# Shaping a minibinder against the helicase inhibitor G39P

An arginine on a short loop, just ahead of the target's first helix, holds out a positive charge to any approaching binder. The target is the replicative helicase inhibitor G39P N-terminal domain-containing protein, possibly just one domain of it, and its partner here is a 94-residue minibinder.

Target sequence: MRLTETGALLALISAYDNRNFNEETTAAWYDLLSPYTLAEAKHAVKKHYSETRDWLMPADVLRIIKTERRTRLAKVETIVPSRADMTDTAAELATTKALSKAIASGQLTPEQYGDYLRSDTPWSTYRRGILALKGAA

Starting binder: NSNHSGELPDWFIAAAAFALVADDASPEEIIAYIEQLAEAIRAAESVTEEQKQAVLSLAEQIIDVLEADEIDYERYDELEDRLIDALDPVYRSQ

Predicted complex (target, then binder):
Amino acid sequence: MRLTETGALLALISAYDNRNFNEETTAAWYDLLSPYTLAEAKHAVKKHYSETRDWLMPADVLRIIKTERRTRLAKVETIVPSRADMTDTAAELATTKALSKAIASGQLTPEQYGDYLRSDTPWSTYRRGILALKGAA
Amino acid sequence: NSNHSGELPDWFIAAAAFALVADDASPEEIIAYIEQLAEAIRAAESVTEEQKQAVLSLAEQIIDVLEADEIDYERYDELEDRLIDALDPVYRSQ
Repeated sequence: MRLTETGALLALISAYDNRNFNEETTAAWYDLLSPYTLAEAKHAVKKHYSETRDWLMPADVLRIIKTERRTRLAKVETIVPSRADMTDTAAELATTKALSKAIASGQLTPEQYGDYLRSDTPWSTYRRGILALKGAA
Repeated sequence: NSNHSGELPDWFIAAAAFALVADDASPEEIIAYIEQLAEAIRAAESVTEEQKQAVLSLAEQIIDVLEADEIDYERYDELEDRLIDALDPVYRSQ
């Protein structure tokens, strides 16, 4: 996540526990959370405050995100592109990385990944289909 | 305010509010947040004219996508990413 997105997360946290935050607080949380998505971090904050009254620290958010990423990745044996994305080694590696990130972060479900492979379509095309369905709801 | 050394600027607060809802809010709500961000960027004294134009151009393009009869959500997602990426250098340049 970017610095602005860390500010968004802290605004969400403040809605639960009324904490104040400033430039220094935002920078400190950004330093730890920058490798992860805002969507994952928002979910982790909501999960934490649905289960406990304990004061939320960055370690709590990181623990939830890392546990959920590991769980999502464990549901797939090997992440491979569809045949449509196997045009050359660079395209294959880039697509495999994008699929791994999408699966780990929860943007792509195991069912959707199976459908992508069976569709024999490029990831860029399949991803557009997912985004169009999200907007129709 | 006398004890608020290191306070976040108004445009950053507006940008954070947009980023919080960018994936979940309706097109109309997202437009309202982007218009508030654009107003806050225009009013910002410590932001260069070049940085303002970069942010305002992206904000206008997002509004145009969201006001279309058929919303191109891949284009929106790309523009949203570019807008948030453009804001980090603005903050750090202060």

All structures and binding changes here come from computation, and none has been measured. Each step makes one swap in the binder and compares the result with the reference, the best design so far, which is initially the starting binder.

## 1. Leucine 8 to methionine

Binder Leu8, in the loop before helix 1, rests against target Phe21, Asn22 and Glu23. Is the methionine variant a stronger binder than the reference?

Prediction: No, far weaker. The model finds no reliable placement for the binder. Methionine is also hydrophobic, but longer and more flexible, so this patch may need leucine's compact, branched shape. Leu8 stays.

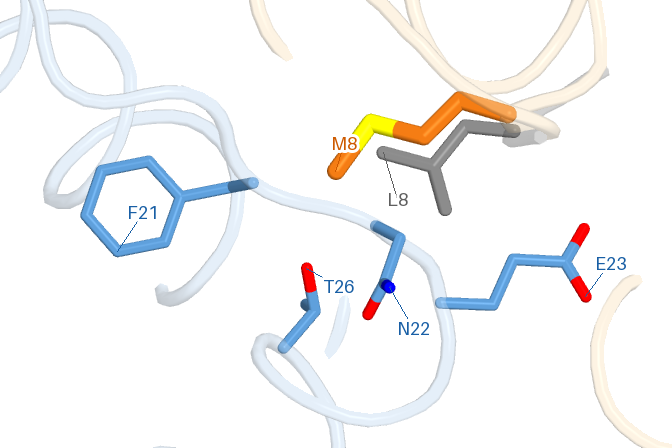
Leucine 8 to methionine beside target Phe21, Asn22, Glu23 and Thr26, with the old side chain gray, the new one orange and the target's residues blue. Only one of the repeated predictions is pictured each time, with dashes for its possible hydrogen bonds; the text goes by what most predictions agree on, which may be fewer bonds.

## 2. Alanine 16 to methionine

Binder Ala16, on helix 1, lies against target Gly7. What happens to binding if we introduce methionine?

Prediction: Binding decreases sharply. The complex no longer has a dependable arrangement. Glycine has no side chain and lets a neighbouring helix come very close, which probably leaves little room for more than alanine's methyl group. The swap is dropped.

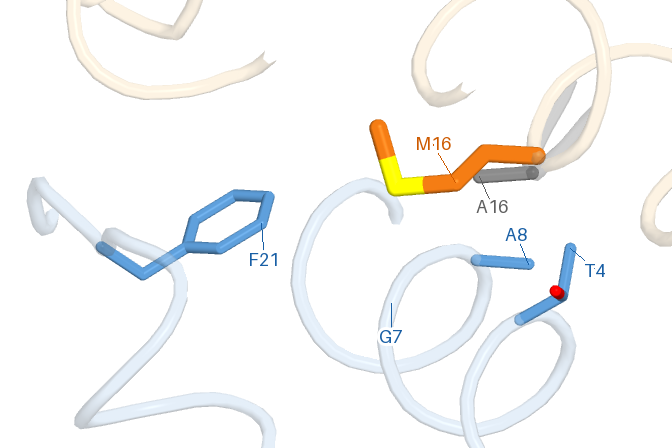
Alanine 16 to methionine, with target Thr4, Gly7, Ala8 and Phe21.

## 3. Alanine 15 to proline

Binder Ala15, also on helix 1, only grazes target Thr4. What happens to binding if we go with proline?

Prediction: Binding gets much weaker. How this variant would dock is unclear. Proline lacks the backbone hydrogen-bond donor that a helix relies on, so it likely distorts helix 1 and displaces the interface residues nearby. Ala15 stays.

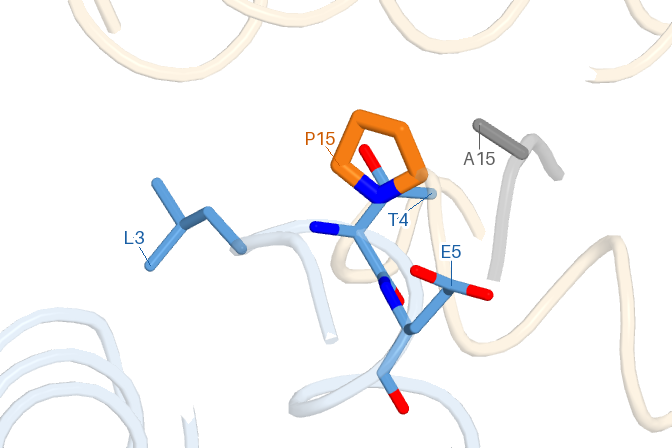
Alanine 15 to proline, overlaid on the earlier design's pose, with target Leu3, Thr4 and Glu5.

## 4. Tyrosine 91 to glutamate

Binder Tyr91, on helix 4, leans on target Leu3 and Glu23 and hydrogen-bonds to the latter. How does the glutamate variant stack up against the reference on binding?

Prediction: Far behind it. Glu91 still touches Leu3 but loses Glu23, plausibly because the ring is gone and the negative charges repel. Elsewhere, binder Ala15, Ala16 and Tyr73 settle against target Thr4, Ala8 and Ala132 respectively, while binder Asp81 loses its backbone hydrogen bond to target Arg2. Tyr91 is kept.

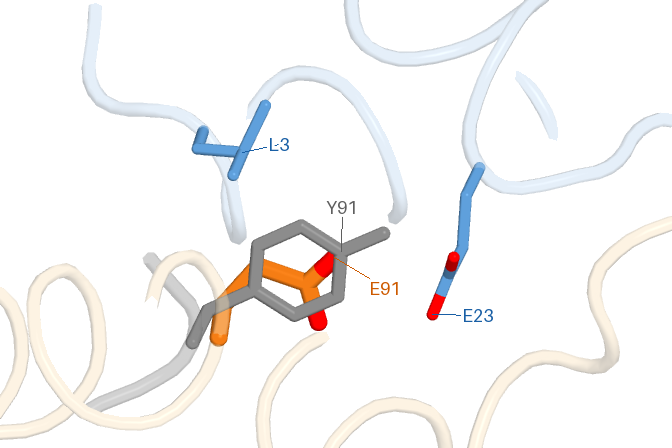
Tyrosine 91 to glutamate, with target Leu3 and Glu23.

## 5. Phenylalanine 12 to tyrosine

Binder Phe12, on helix 1, nestles among target Leu3, Thr4, Gly7 and Thr26. Would tyrosine strengthen how the binder grips the target?

Prediction: No, it greatly weakens the grip. No trustworthy bound structure emerges. Tyrosine adds only a hydroxyl, but a snug pocket may offer that group neither room nor a hydrogen-bond partner. Phe12 stays.

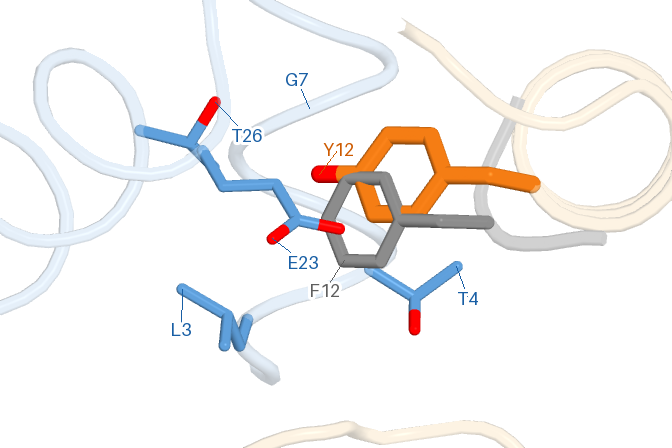
Phenylalanine 12 to tyrosine, with target Leu3, Thr4, Gly7, Glu23 and Thr26.

## 6. Valine 55 to leucine

Binder Val55, on helix 3, has no lasting contact with the target. Is the leucine variant a stronger binder than the reference?

Prediction: Yes, stronger. Leu55 also stays clear of the target, and binder Ala19 loses its contact with target Glu5, so the contacts do not explain the gain. Leucine suits helices better than valine and may steady the binder's own fold. This variant becomes the reference.

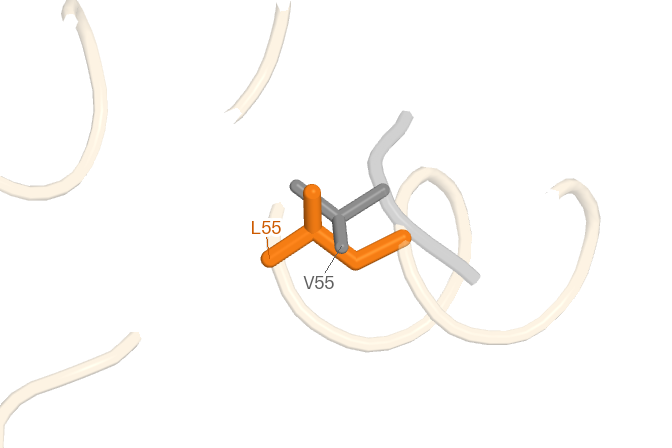
Valine 55 to leucine, with no target residue near enough to draw.

## 7. Aspartate 81 to asparagine

Binder Asp81, on helix 4, makes a salt bridge and a backbone hydrogen bond with target Arg2. What happens to binding if we introduce asparagine?

Prediction: Binding stays about where it is. Asn81 keeps the backbone bond and replaces the salt bridge with a hydrogen bond. A neutral polar group seems sufficient, perhaps because binder Asp85 also offers Arg2 a negative charge. The reference keeps Asp81.

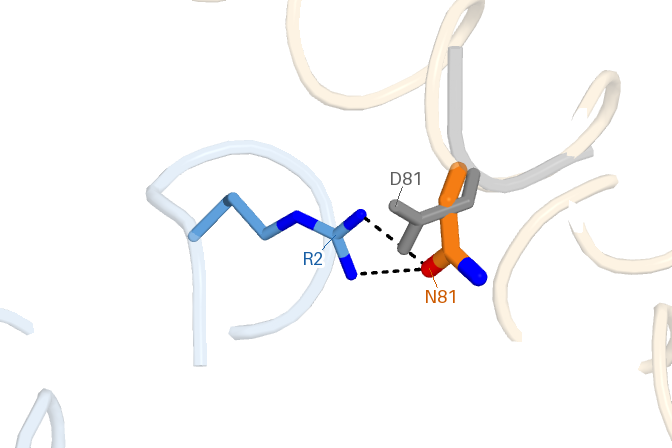
Aspartate 81 to asparagine, with target Arg2.

## 8. Phenylalanine 12 to threonine

In the current reference, binder Phe12 sits against target Leu3, Thr4 and Thr26. What happens to binding if we go with threonine?

Prediction: Binding gets far weaker. The model cannot place the binder with confidence. Small, polar threonine probably leaves the pocket underfilled. Together with the tyrosine result, this suggests a need for a large, nonpolar side chain that fits closely. Phe12 remains.

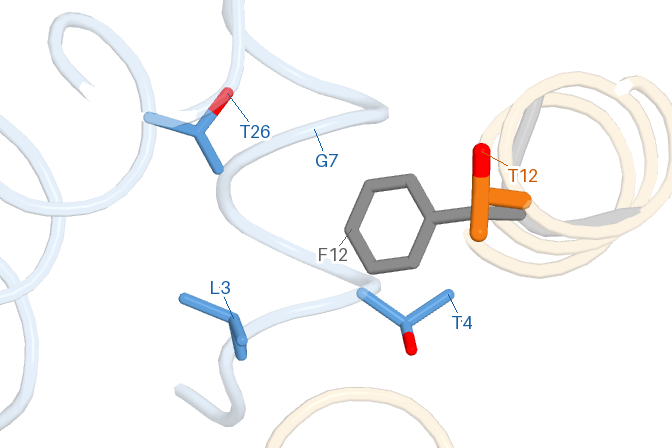
Phenylalanine 12 to threonine, overlaid on the earlier design's pose, with target Leu3, Thr4, Gly7 and Thr26.

## 9. Glutamate 74 to valine

Binder Glu74, on helix 4, forms a salt bridge with target Arg128. How does the valine variant stack up against the reference on binding?

Prediction: Ahead of it. Val74 gives up the salt bridge and fits against target Arg128 and Ala132. Salt bridges exposed to water often contribute little, so nonpolar contact with alanine and the arginine's hydrocarbon stem may be worth more. The new reference carries both Leu55 and Val74.

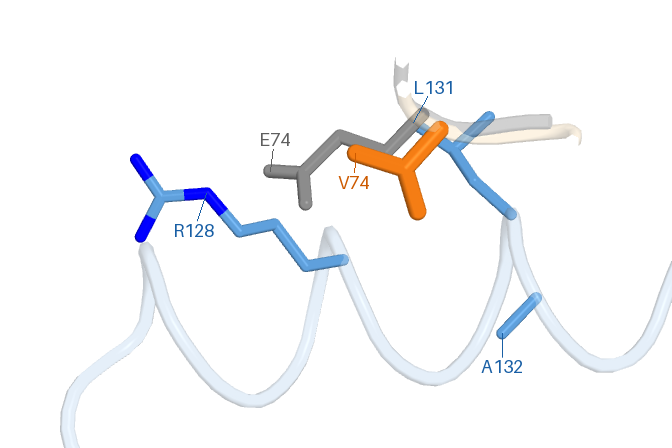
Glutamate 74 to valine, with target Arg128, Leu131 and Ala132.

## 10. Glutamate 7 to aspartate

Binder Glu7, in the loop before helix 1, just brushes target Glu23. Would aspartate strengthen how the binder grips the target?

Prediction: No, binding stays roughly where it is. Asp7 makes the same marginal contact. Shortening a peripheral side chain while keeping its charge apparently changes little. Glu7 stays.

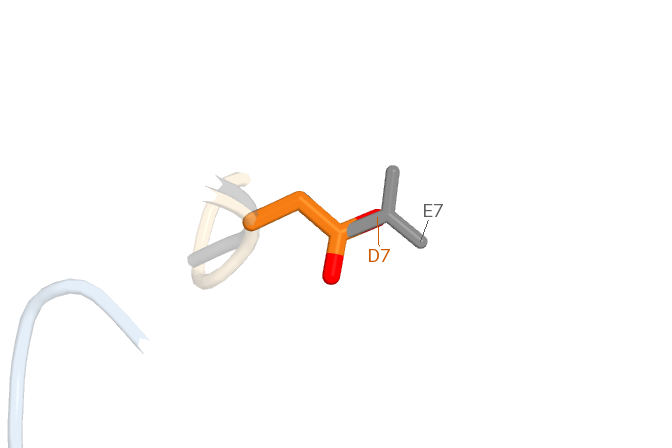
Glutamate 7 to aspartate, with no target residue close enough to show.

## 11. Alanine 15 to glycine

Binder Ala15 has only a glancing contact with target Thr4. Is the glycine variant a stronger binder than the reference?

Prediction: No, about equivalent. Gly15 likewise skims Thr4. Binder Gly6 gains a backbone hydrogen bond to target Glu23, while binder Leu87 loses touch with Thr4. The methyl group seems dispensable, which supports reading proline's effect as backbone distortion. The reference keeps Ala15.

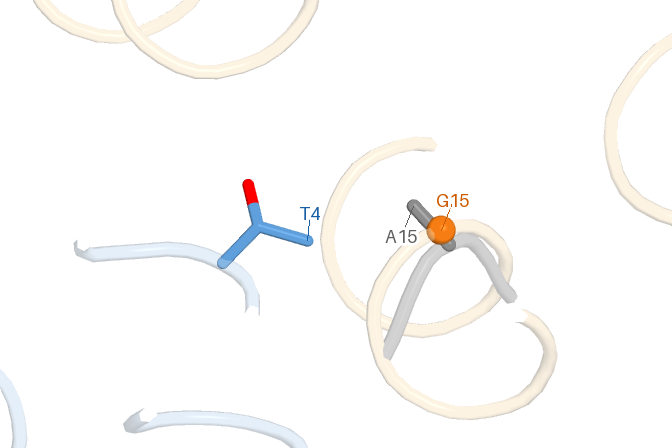
Alanine 15 to glycine, with target Thr4.

## 12. Alanine 59 to isoleucine

Binder Ala59, on helix 3, makes no consistent contact with the target. What happens to binding if we introduce isoleucine?

Prediction: Binding essentially stays put. Ile59 does not engage the target either. Extra hydrophobic bulk on this helix is evidently no general recipe, whatever helps at position 55. The swap is not carried forward.

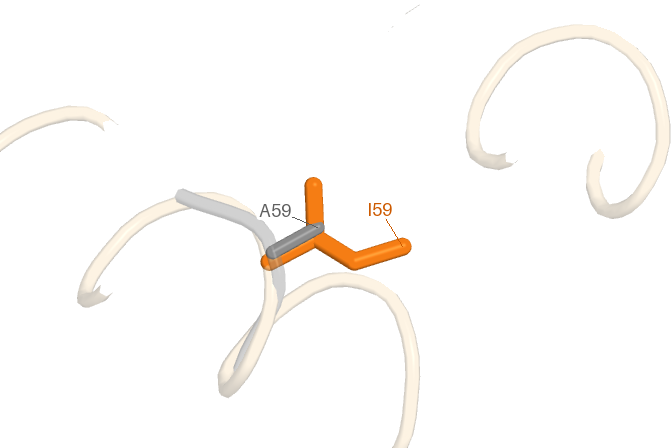
Alanine 59 to isoleucine, with no target residue within drawing range.

## 13. Alanine 16 to lysine

Binder Ala16 now lies against both Gly7 and Ala8 of the target. What happens to binding if we go with lysine?

Prediction: Binding gets much weaker. No convincing docking arrangement remains. Lysine and methionine differ in charge but are both long, so crowding is the simplest shared explanation, with a buried charge as a possible extra cost. Ala16 stays.

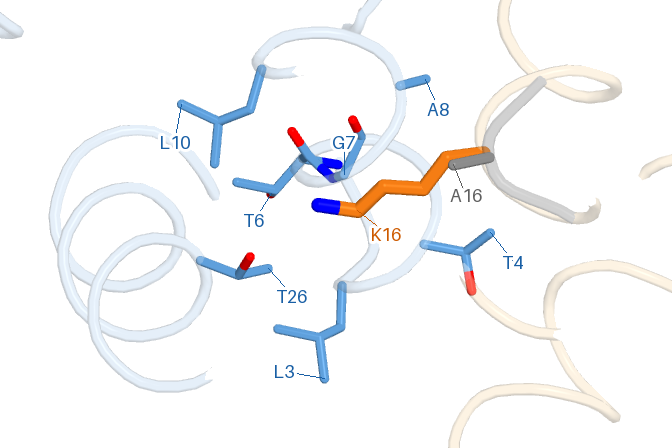
Alanine 16 to lysine, overlaid on the earlier design's pose, among target residues including Thr4, Gly7, Ala8 and Leu10.

## 14. Tyrosine 91 to tryptophan

Binder Tyr91 touches target Leu3 and Glu23 and hydrogen-bonds to that glutamate. How does the tryptophan variant stack up against the reference on binding?

Prediction: Behind it. Trp91 touches both residues but makes no hydrogen bond. Binder Leu87 also comes away from target Thr4, and binder Asp88 stops resting on Leu3. Since glutamate loses the bond too, and fares worse, tyrosine's ring and hydroxyl probably both contribute. Tyr91 is kept.

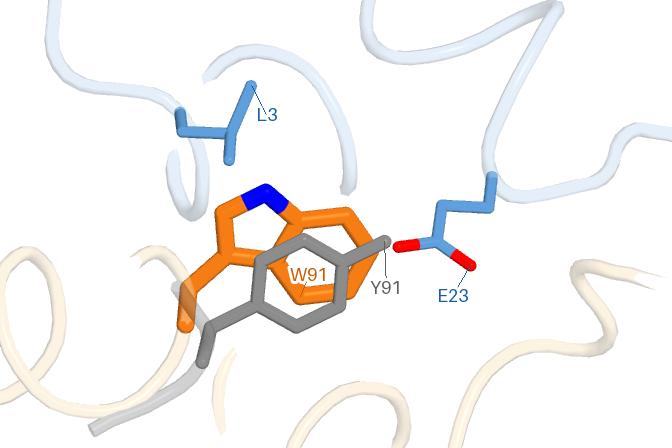
Tyrosine 91 to tryptophan, with target Leu3 and Glu23.

## 15. Leucine 87 to isoleucine

Binder Leu87, on helix 4, rests against target Thr4. Would isoleucine strengthen how the binder grips the target?

Prediction: No, binding is roughly unchanged. Ile87 preserves the contact, which seems to accept either branching pattern in a hydrophobic side chain of this size. Leu87 stays.

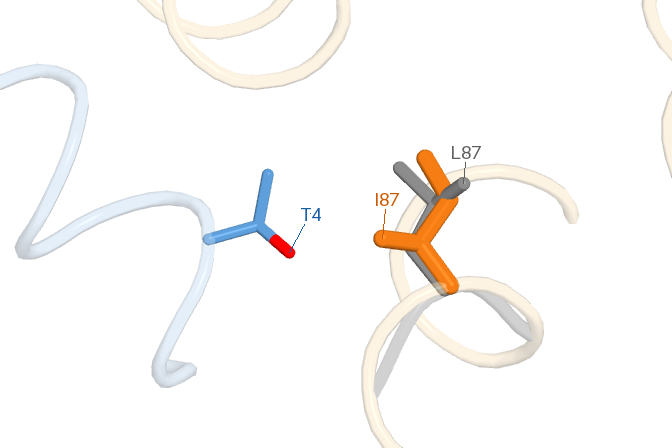
Leucine 87 to isoleucine, with target Thr4.

## 16. Proline 9 to leucine

Binder Pro9, in the loop leading into helix 1, makes only faint contact with target Glu23. Is the leucine variant a stronger binder than the reference?

Prediction: No, far weaker. The binder's position on the target becomes uncertain. So slight a contact hardly explains this, but proline's rigid ring may hold the loop in shape, positioning binder Leu8 and Phe12. Pro9 remains.

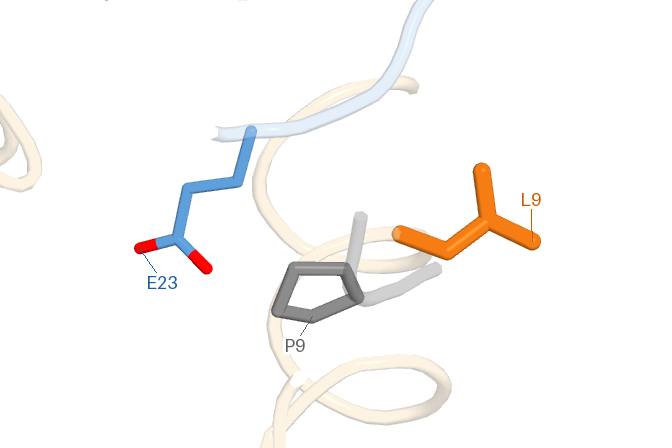
Proline 9 to leucine, with target Glu23.

## What this target wants

The best design is the one from step 9, combining valine 55 to leucine with glutamate 74 to valine. It is predicted to bind far better than the starting binder, and its interface is modelled with confidence.

Final binder: NSNHSGELPDWFIAAAAFALVADDASPEEIIAYIEQLAEAIRAAESVTEEQKQALLSLAEQIIDVLEADEIDYVRYDELEDRLIDALDPVYRSQ

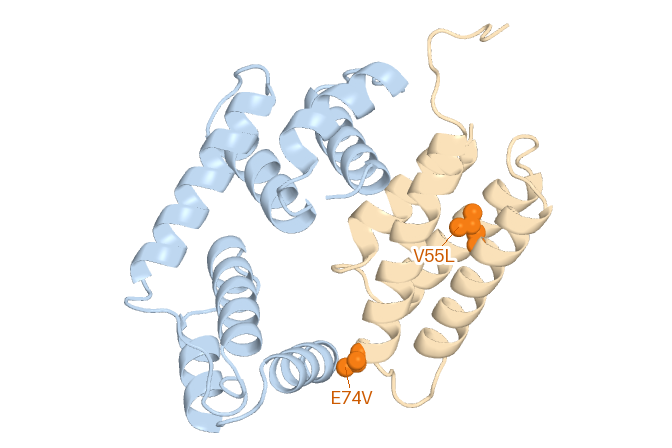
The whole final complex, with the target pale blue, the binder pale orange and the side chains that differ from the start as orange spheres.

The predictions favor a close fit around the target's first helix and the nearby Phe21 to Thr26 stretch. On the binder, that means branched Leu8, the nonpolar ring of Phe12, tiny Ala16 opposite target Gly7 and Ala8, and Tyr91 to cover target Leu3 and hydrogen-bond with Glu23. Rigid Pro9 appears to support this arrangement.

Along binder helix 4, they favor a small hydrophobic side chain at 74 against target Arg128 and Ala132, and accept aspartate or asparagine at 81 and leucine or isoleucine at 87. Away from the interface, they prefer leucine to valine at 55. The final model also pairs binder Asp85, Asp24 and Asp23 with target Arg2, Lys42 and Lys134 respectively, and sets binder Leu20 against target Ala8, Leu12 and Lys42, though no swap tests these positions.

The predictions argue against long side chains at binder position 16, hydroxyl-bearing replacements at 12, proline at 15, methionine at 8, leucine at 9, and any loss of Tyr91's hydrogen bond, especially when a negative charge is left facing target Glu23.